# A nanobody interface with a Bacillales replication-relaxation protein

The target, a replication-relaxation protein from Bacillales: MNINMKDKKREEAILLSLRRCDYLTREQLQKMHNLGQTRNAQRILYSMSEYVSSFTDEKKKIYYLNAEGRERVQAEKVRKKTAMVTHYLMRNDLFIIKGRPSTWENEVKIELPGTKTSIIADAAYTFNKIHCFVEVDYKQSMRKNAAKIKKYQQLSTINPQFNLIWVTTTHYRKNKIESLCAELNYKAYLWEDLK

The starting binder, a nanobody (VHH): EVQLVESGGGVVQPGGSLRLSCAASGFTISSYHMYWYRQAAGIERELIASIFSDGRTYYVDSVKGRFTISRDNSENTMYLQMNSLRAEDTGLYYCASLDSDTFGVSDDTIYWGQGTLVTVSS

The site on the target combines the end of a helix (Leu155 to Ile158), the loop after it (Asn159 to Gln161), and strand residues including Val108 to Glu111, His131 and Phe133. Nearby loops supply Glu105, Pro113 and Lys116. The binder meets this surface with its three variable loops, CDR1 to CDR3, and part of its framework. Residues are numbered sequentially along each chain, not by an antibody scheme.

All structures and changes in binding described here are computed, and none has been checked by experiment. Each round alters the working design, meaning the best variant so far, and is compared with it.

## CDR3 and CDR2 at the strands and helix

In round 1, what does Phe103→Tyr in the binder's CDR3 do?

Predicted affinity decreases, and the starting sequence remains the working design. Phe103 rests against target His131, Phe133, Leu155, Asn159 and Phe162, whereas the tyrosine variant cannot be placed reliably. Tyrosine adds only a hydroxyl, which may be costly to bury in this largely nonpolar patch.

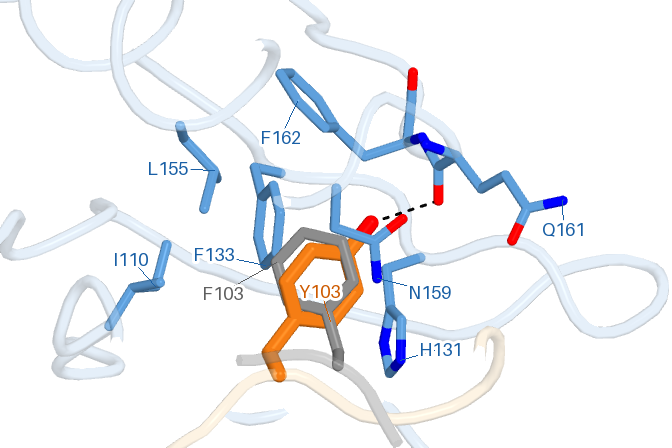
Binder Phe103→Tyr, with the old side chain in gray, the new one in orange, and target residues including His131, Phe133 and Leu155 in blue. These views use one predicted model apiece and draw its polar contacts as dashes; only those that persist from model to model count as bonds in the text.

How does Ser50→Pro in the binder's CDR2 fare in round 2?

It is predicted to be harmful, so serine stays. Ser50 makes a hydrogen bond to the backbone of target Thr157. Proline has no hydroxyl to offer and also restricts the binder's backbone. Either could matter, but the variant's position is too uncertain to tell.

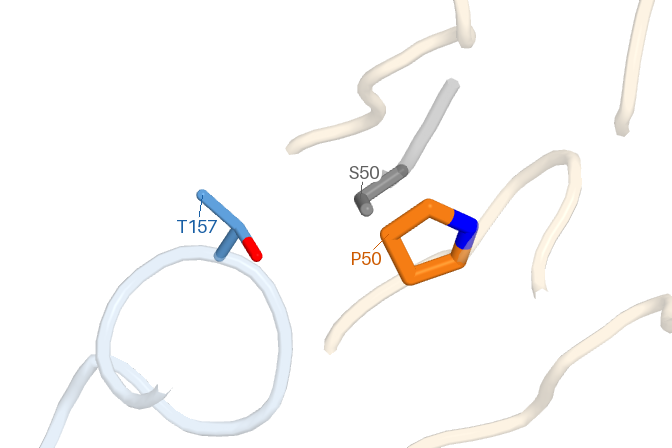
Binder Ser50→Pro beside target Thr157.

Round 3 pairs Tyr58→Phe in CDR2 with Ser106→Arg in CDR3. What follows?

Predicted binding is about the same, and neither substitution is kept. Both rings at binder position 58 lie against target Thr157, which suggests that the tyrosine hydroxyl is dispensable. At binder position 106, arginine only grazes target Glu111, as serine does. Opposite charges near each other do not necessarily form a salt bridge.

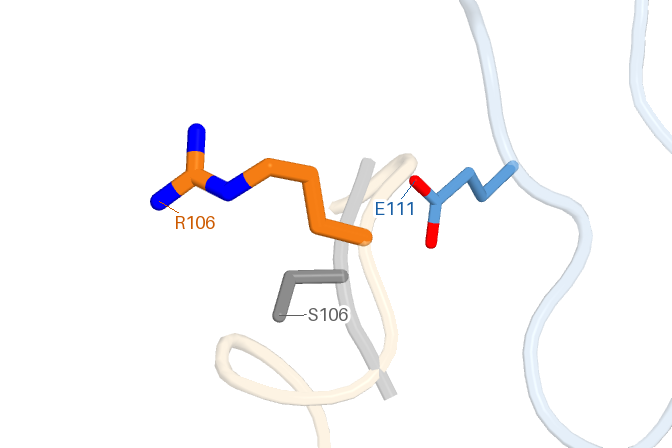
Binder Ser106→Arg with target Glu111.

What happens in round 4, with Tyr58→Gln in CDR2 and Thr102→Leu in CDR3?

The variant is inferior by the score and is set aside. In the working design, binder Tyr58 leans on target Thr157 and binder Thr102 brushes target Asn159; the variant yields no dependable pose. A flexible glutamine may be a poor replacement for a flat ring, though its effect cannot be separated from the leucine's.

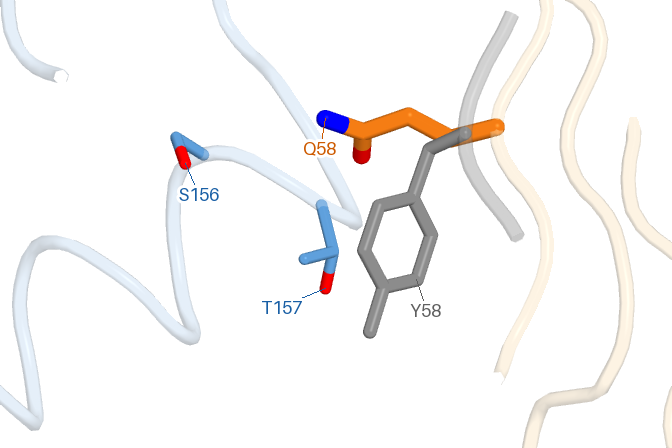
Binder Tyr58→Gln with target Ser156 and Thr157.

## CDR1 at the helix end

Round 5 makes two CDR1 substitutions, His33→Leu and Tyr35→Phe. How does the binder respond?

Its predicted binding is weaker, and both original residues stay. Binder His33 touches target Asn159 and hydrogen-bonds to it, while binder Tyr35 sits against target Ile158 and bonds to its backbone. The variant's placement is uncertain, but neither new side chain can form such bonds, so losing one or both is a plausible cause.

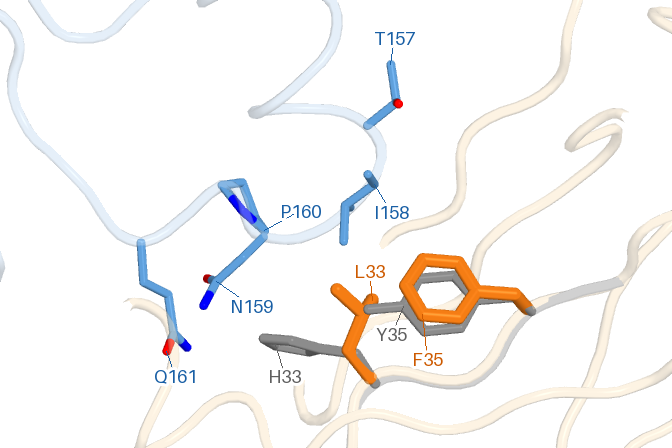
Binder His33→Leu and Tyr35→Phe, laid onto the earlier design's pose, with target Thr157 through Gln161.

## CDR3 along the strands, and CDR2 at the helix

What comes of Phe103→Leu together with Gly104→Arg, both in CDR3, in round 6?

Predicted affinity increases greatly, and this variant becomes the working design. Of the phenylalanine's partners, binder Leu103 keeps only target His131. Where Gly104 hardly reached target Ile110 and Glu111, Arg104 forms a salt bridge with target Glu105 and lies along Val108, as suits a long side chain with a charged tip.

Their neighbors gain contacts too. The backbone of binder Thr102 hydrogen-bonds to target His131, and binder Val105 pairs backbone to backbone with target Glu111 while touching Pro113. The loop seems to settle more closely along the strands, although neither substitution can be credited alone.

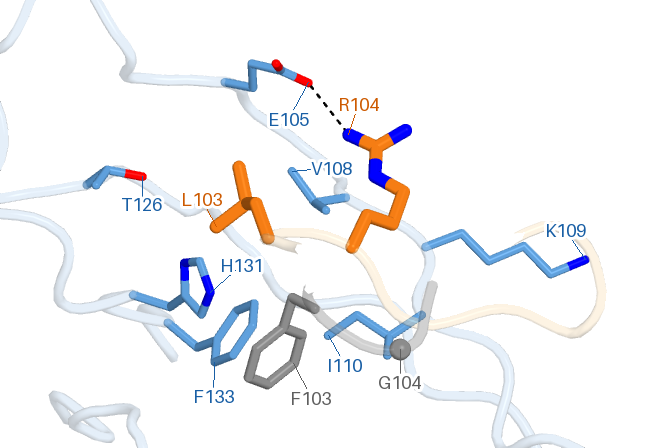
Binder Phe103→Leu and Gly104→Arg with target residues including Glu105, Val108, His131 and Phe133.

In round 7, what is the effect of Tyr58→His in CDR2 plus Thr102→Arg in CDR3?

The pair is predicted to be harmful and is dropped. Binder His58 still meets target Thr157, as the tyrosine does. Binder Thr102 bonds through its backbone to target His131 and Asn159, but Arg102 only skims them. Those lost bonds may explain the result, though the smaller, more polar ring at position 58 could contribute.

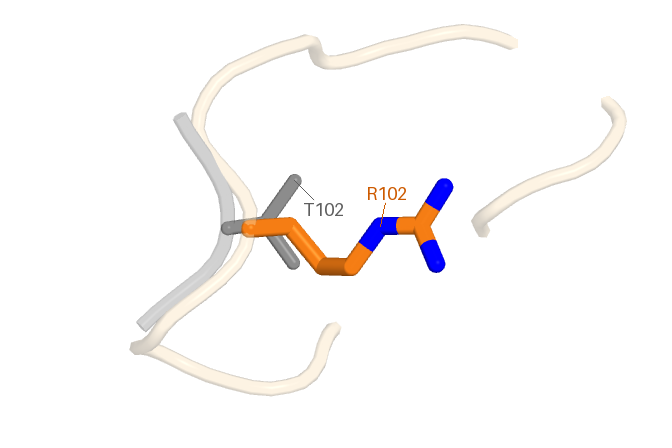
Binder Thr102→Arg, with no target residue near enough to be drawn.

## CDR1 and CDR3 around target Ile158, Pro113 and His131

Round 8 combines His33→Leu with Tyr35→Ser in CDR1. Where does this variant stand?

It is far inferior by the score, leaving the working design unchanged. There, binder His33 rests on target Asn159, and Tyr35 provides both a ring and a hydrogen bond for target Ile158. No reliable arrangement emerges for the variant. Serine has a hydroxyl but is probably too short to reach the same backbone, and the leucine may share the blame.

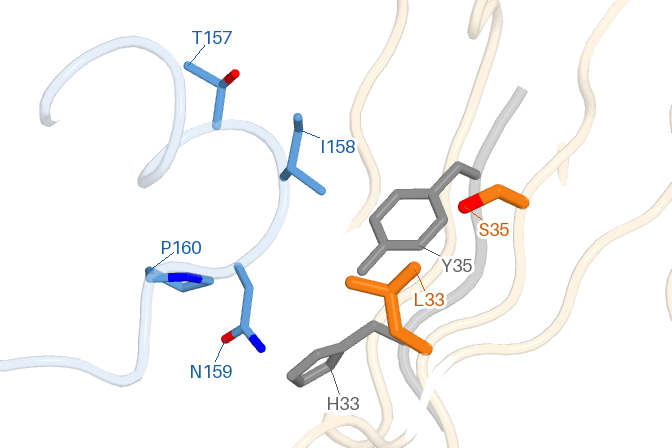
Binder His33→Leu and Tyr35→Ser with target Thr157 through Pro160.

What does Tyr35→Glu in CDR1 do by itself in round 9?

Predicted affinity decreases sharply, so tyrosine is retained. This round isolates binder position 35, although the variant's contacts cannot be read with confidence. Glutamate lacks the ring that covers target Ile158, and its charged form cannot donate a hydrogen bond to a backbone carbonyl, which probably makes it a poor match.

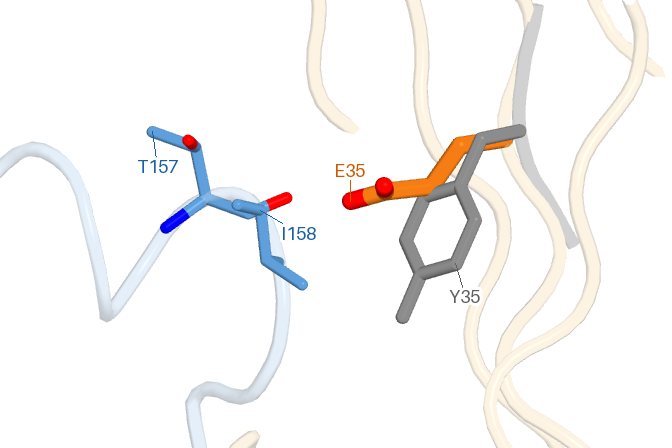
Binder Tyr35→Glu, overlaid on the earlier design's pose, with target Thr157 and Ile158.

How does the binder take Ile110→Trp in its CDR3 in round 10?

Predicted binding is much weaker, and the substitution is discarded. The binder's Ile110 makes a nonpolar contact with target Pro113, while the tryptophan variant finds no convincing fit. Tryptophan is also largely nonpolar, so the size or shape of its double ring is the likelier problem.

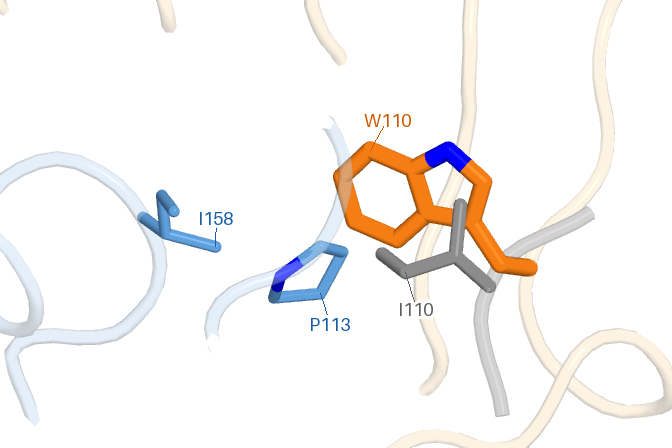
Binder Ile110→Trp with target Pro113 and Ile158.

Round 11 brings together Tyr35→Trp in CDR1 and Leu103→Asn in CDR3. What is the result?

The combination is predicted to be very harmful, and neither change carries forward. Binder Tyr35 engages target Ile158 and binder Leu103 touches target His131, but where their replacements sit is unclear. Tryptophan may not reproduce the tyrosine's hydrogen bond geometry, and asparagine puts a polar amide in place of a nonpolar contact. Either or both could be responsible.

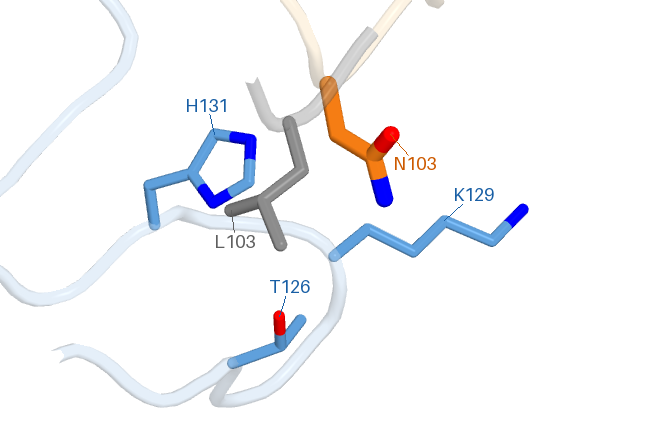
Binder Leu103→Asn with target Thr126, Lys129 and His131.

What about Leu98→Met and Val105→Ile, both in CDR3, in round 12?

Together they are predicted to be harmless but bring no clear gain, so the working design stands. Binder Leu98 lightly touches target Ile158 and Asn159, and methionine adds only a faint contact with Pro113.

Binder Ile105 keeps the valine's contacts with target Pro113 and Leu155 and reaches target Ile110 and Asn159 as well. However, the backbone bond to target Glu111 disappears, as does the contact between binder Leu103 and target His131. The gains and losses may simply cancel.

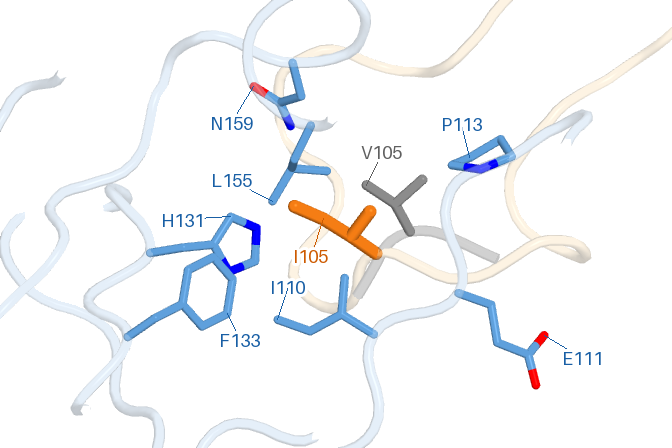
Binder Val105→Ile with target residues including Ile110, Glu111, Pro113 and Leu155.

## CDR2 and CDR1 over the helix end

In round 13, how does Phe52→Leu in CDR2 compare?

Predicted affinity decreases, and phenylalanine stays. Its ring spans target Thr157, Ile158 and Pro160, whereas leucine reaches only Pro160, suggesting that this surface favors a broad, flat side chain.

Elsewhere, binder Leu47 leaves target Thr157, binder Thr102 loses its bond to target His131, and the salt bridge from binder Arg104 breaks. New contacts from binder Glu44, Leu103 and Val105 to target Lys116, Lys129 and Asn159, respectively, apparently do not compensate.

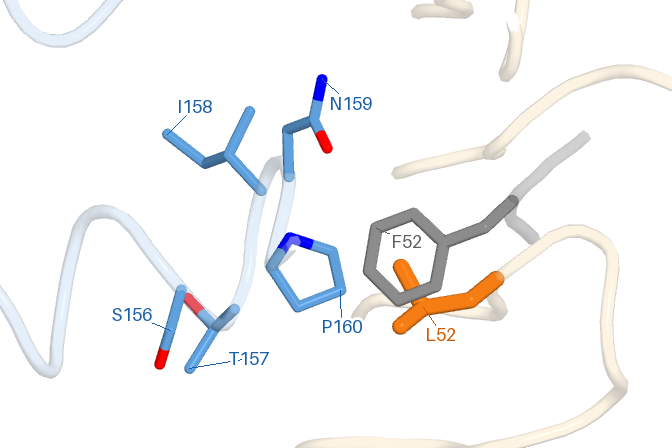
Binder Phe52→Leu with target Ser156 through Pro160.

What does round 14 show for Tyr35→Arg in CDR1?

Predicted binding is far weaker, so the working design keeps Tyr35 and its contacts with target Ile158. The modelled complex is too uncertain to assign any to arginine. Since arginine can donate hydrogen bonds, that ability alone seems insufficient: the site probably favors an uncharged ring holding a hydroxyl at a set distance.

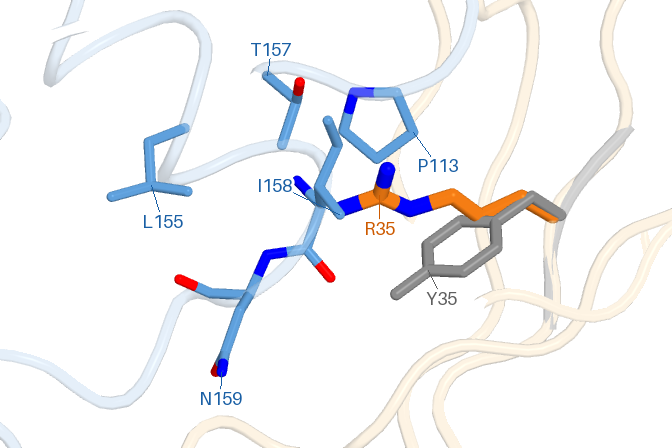
Binder Tyr35→Arg, superimposed on the earlier design's pose, with target residues including Pro113, Thr157 and Ile158.

## CDR3 beside target Pro113 and Asn159

What is the effect of Ile110→Phe in the binder's CDR3 in round 15?

It is predicted to be helpful and joins the working design. Phe110 keeps the isoleucine's contact with target Pro113 and extends to Ile158. Binder His33 also gains a contact with target Pro160, binder Asp107 meets target Pro113, and the backbone of binder Leu103 bonds to target His131. Read alongside the tryptophan result, this suggests a space that a single ring fills well but a double ring does not fit.

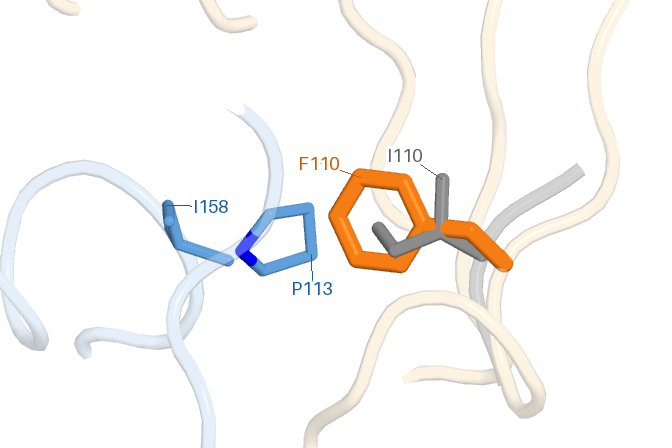
Binder Ile110→Phe with target Pro113 and Ile158.

Round 16 introduces Ser100→Pro and Asp108→Glu in CDR3. How does the pair fare?

The variant is superior by the score, and both substitutions are kept. Binder Ser100 only brushes target Asn159 and Gln161, whereas the backbone of Pro100 accepts a hydrogen bond from Asn159. Binder position 108 has no lasting target contact with either side chain, and the backbone bond from binder Leu103 to target His131 is lost. Proline may stiffen the loop in a useful shape, but the round does not separate the two changes.

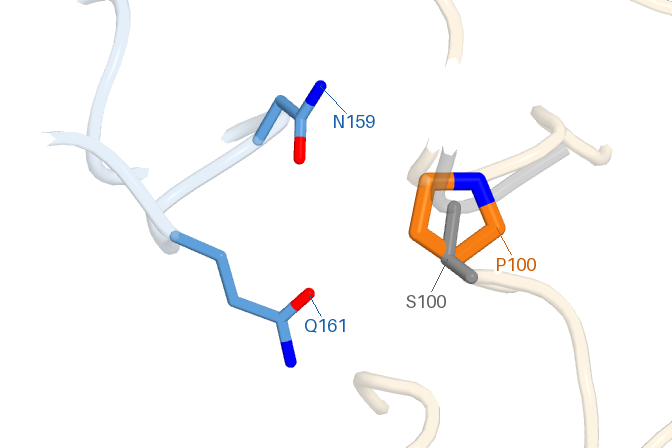
Binder Ser100→Pro with target Asn159 and Gln161.

## The whole interface

The best design of the series: EVQLVESGGGVVQPGGSLRLSCAASGFTISSYHMYWYRQAAGIERELIASIFSDGRTYYVDSVKGRFTISRDNSENTMYLQMNSLRAEDTGLYYCASLDPDTLRVSDETFYWGQGTLVTVSS

It differs from the start by Ser100→Pro, Phe103→Leu, Gly104→Arg, Asp108→Glu and Ile110→Phe. Its predicted binding is far stronger, and its interface is modelled with confidence. The framework takes part as well: binder Tyr37 and Trp112 meet target Pro113, binder Leu47 rests on target Thr157, and binder Glu44 forms a salt bridge with target Lys116.

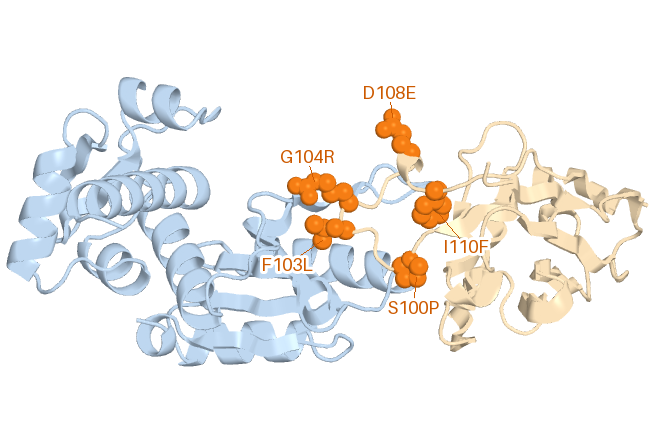
The whole final complex, with the target in pale blue, the binder in pale orange, and side chains that differ from the start as orange spheres.

Around target Thr157 to Pro160, the predictions favor aromatic rings and hydroxyls that reach the target's backbone. On the binder, that means tyrosine at 35, serine at 50, phenylalanine at 52 and probably tyrosine or phenylalanine at 58. Target Pro113 and Ile158 are best served by phenylalanine at binder position 110.

Along the strands, they favor a CDR3 whose backbone bonds to target Glu111, His131 and Asn159. The preferred loop pairs nonpolar Leu103, finally nestled among target Val108, Ala124, His131 and Phe133, with positively charged Arg104 reaching target Glu105. It also keeps Thr102 and carries Pro100 together with Glu108.

In the binder, the predictions argue against a charge at 35, proline at 50, leucine at 52, tyrosine at 103 and tryptophan at 110. Extra side-chain contact shows no predicted benefit in the variant that gives up the backbone bond to target Glu111, so the favored route is to fill nonpolar space while keeping the loop anchored.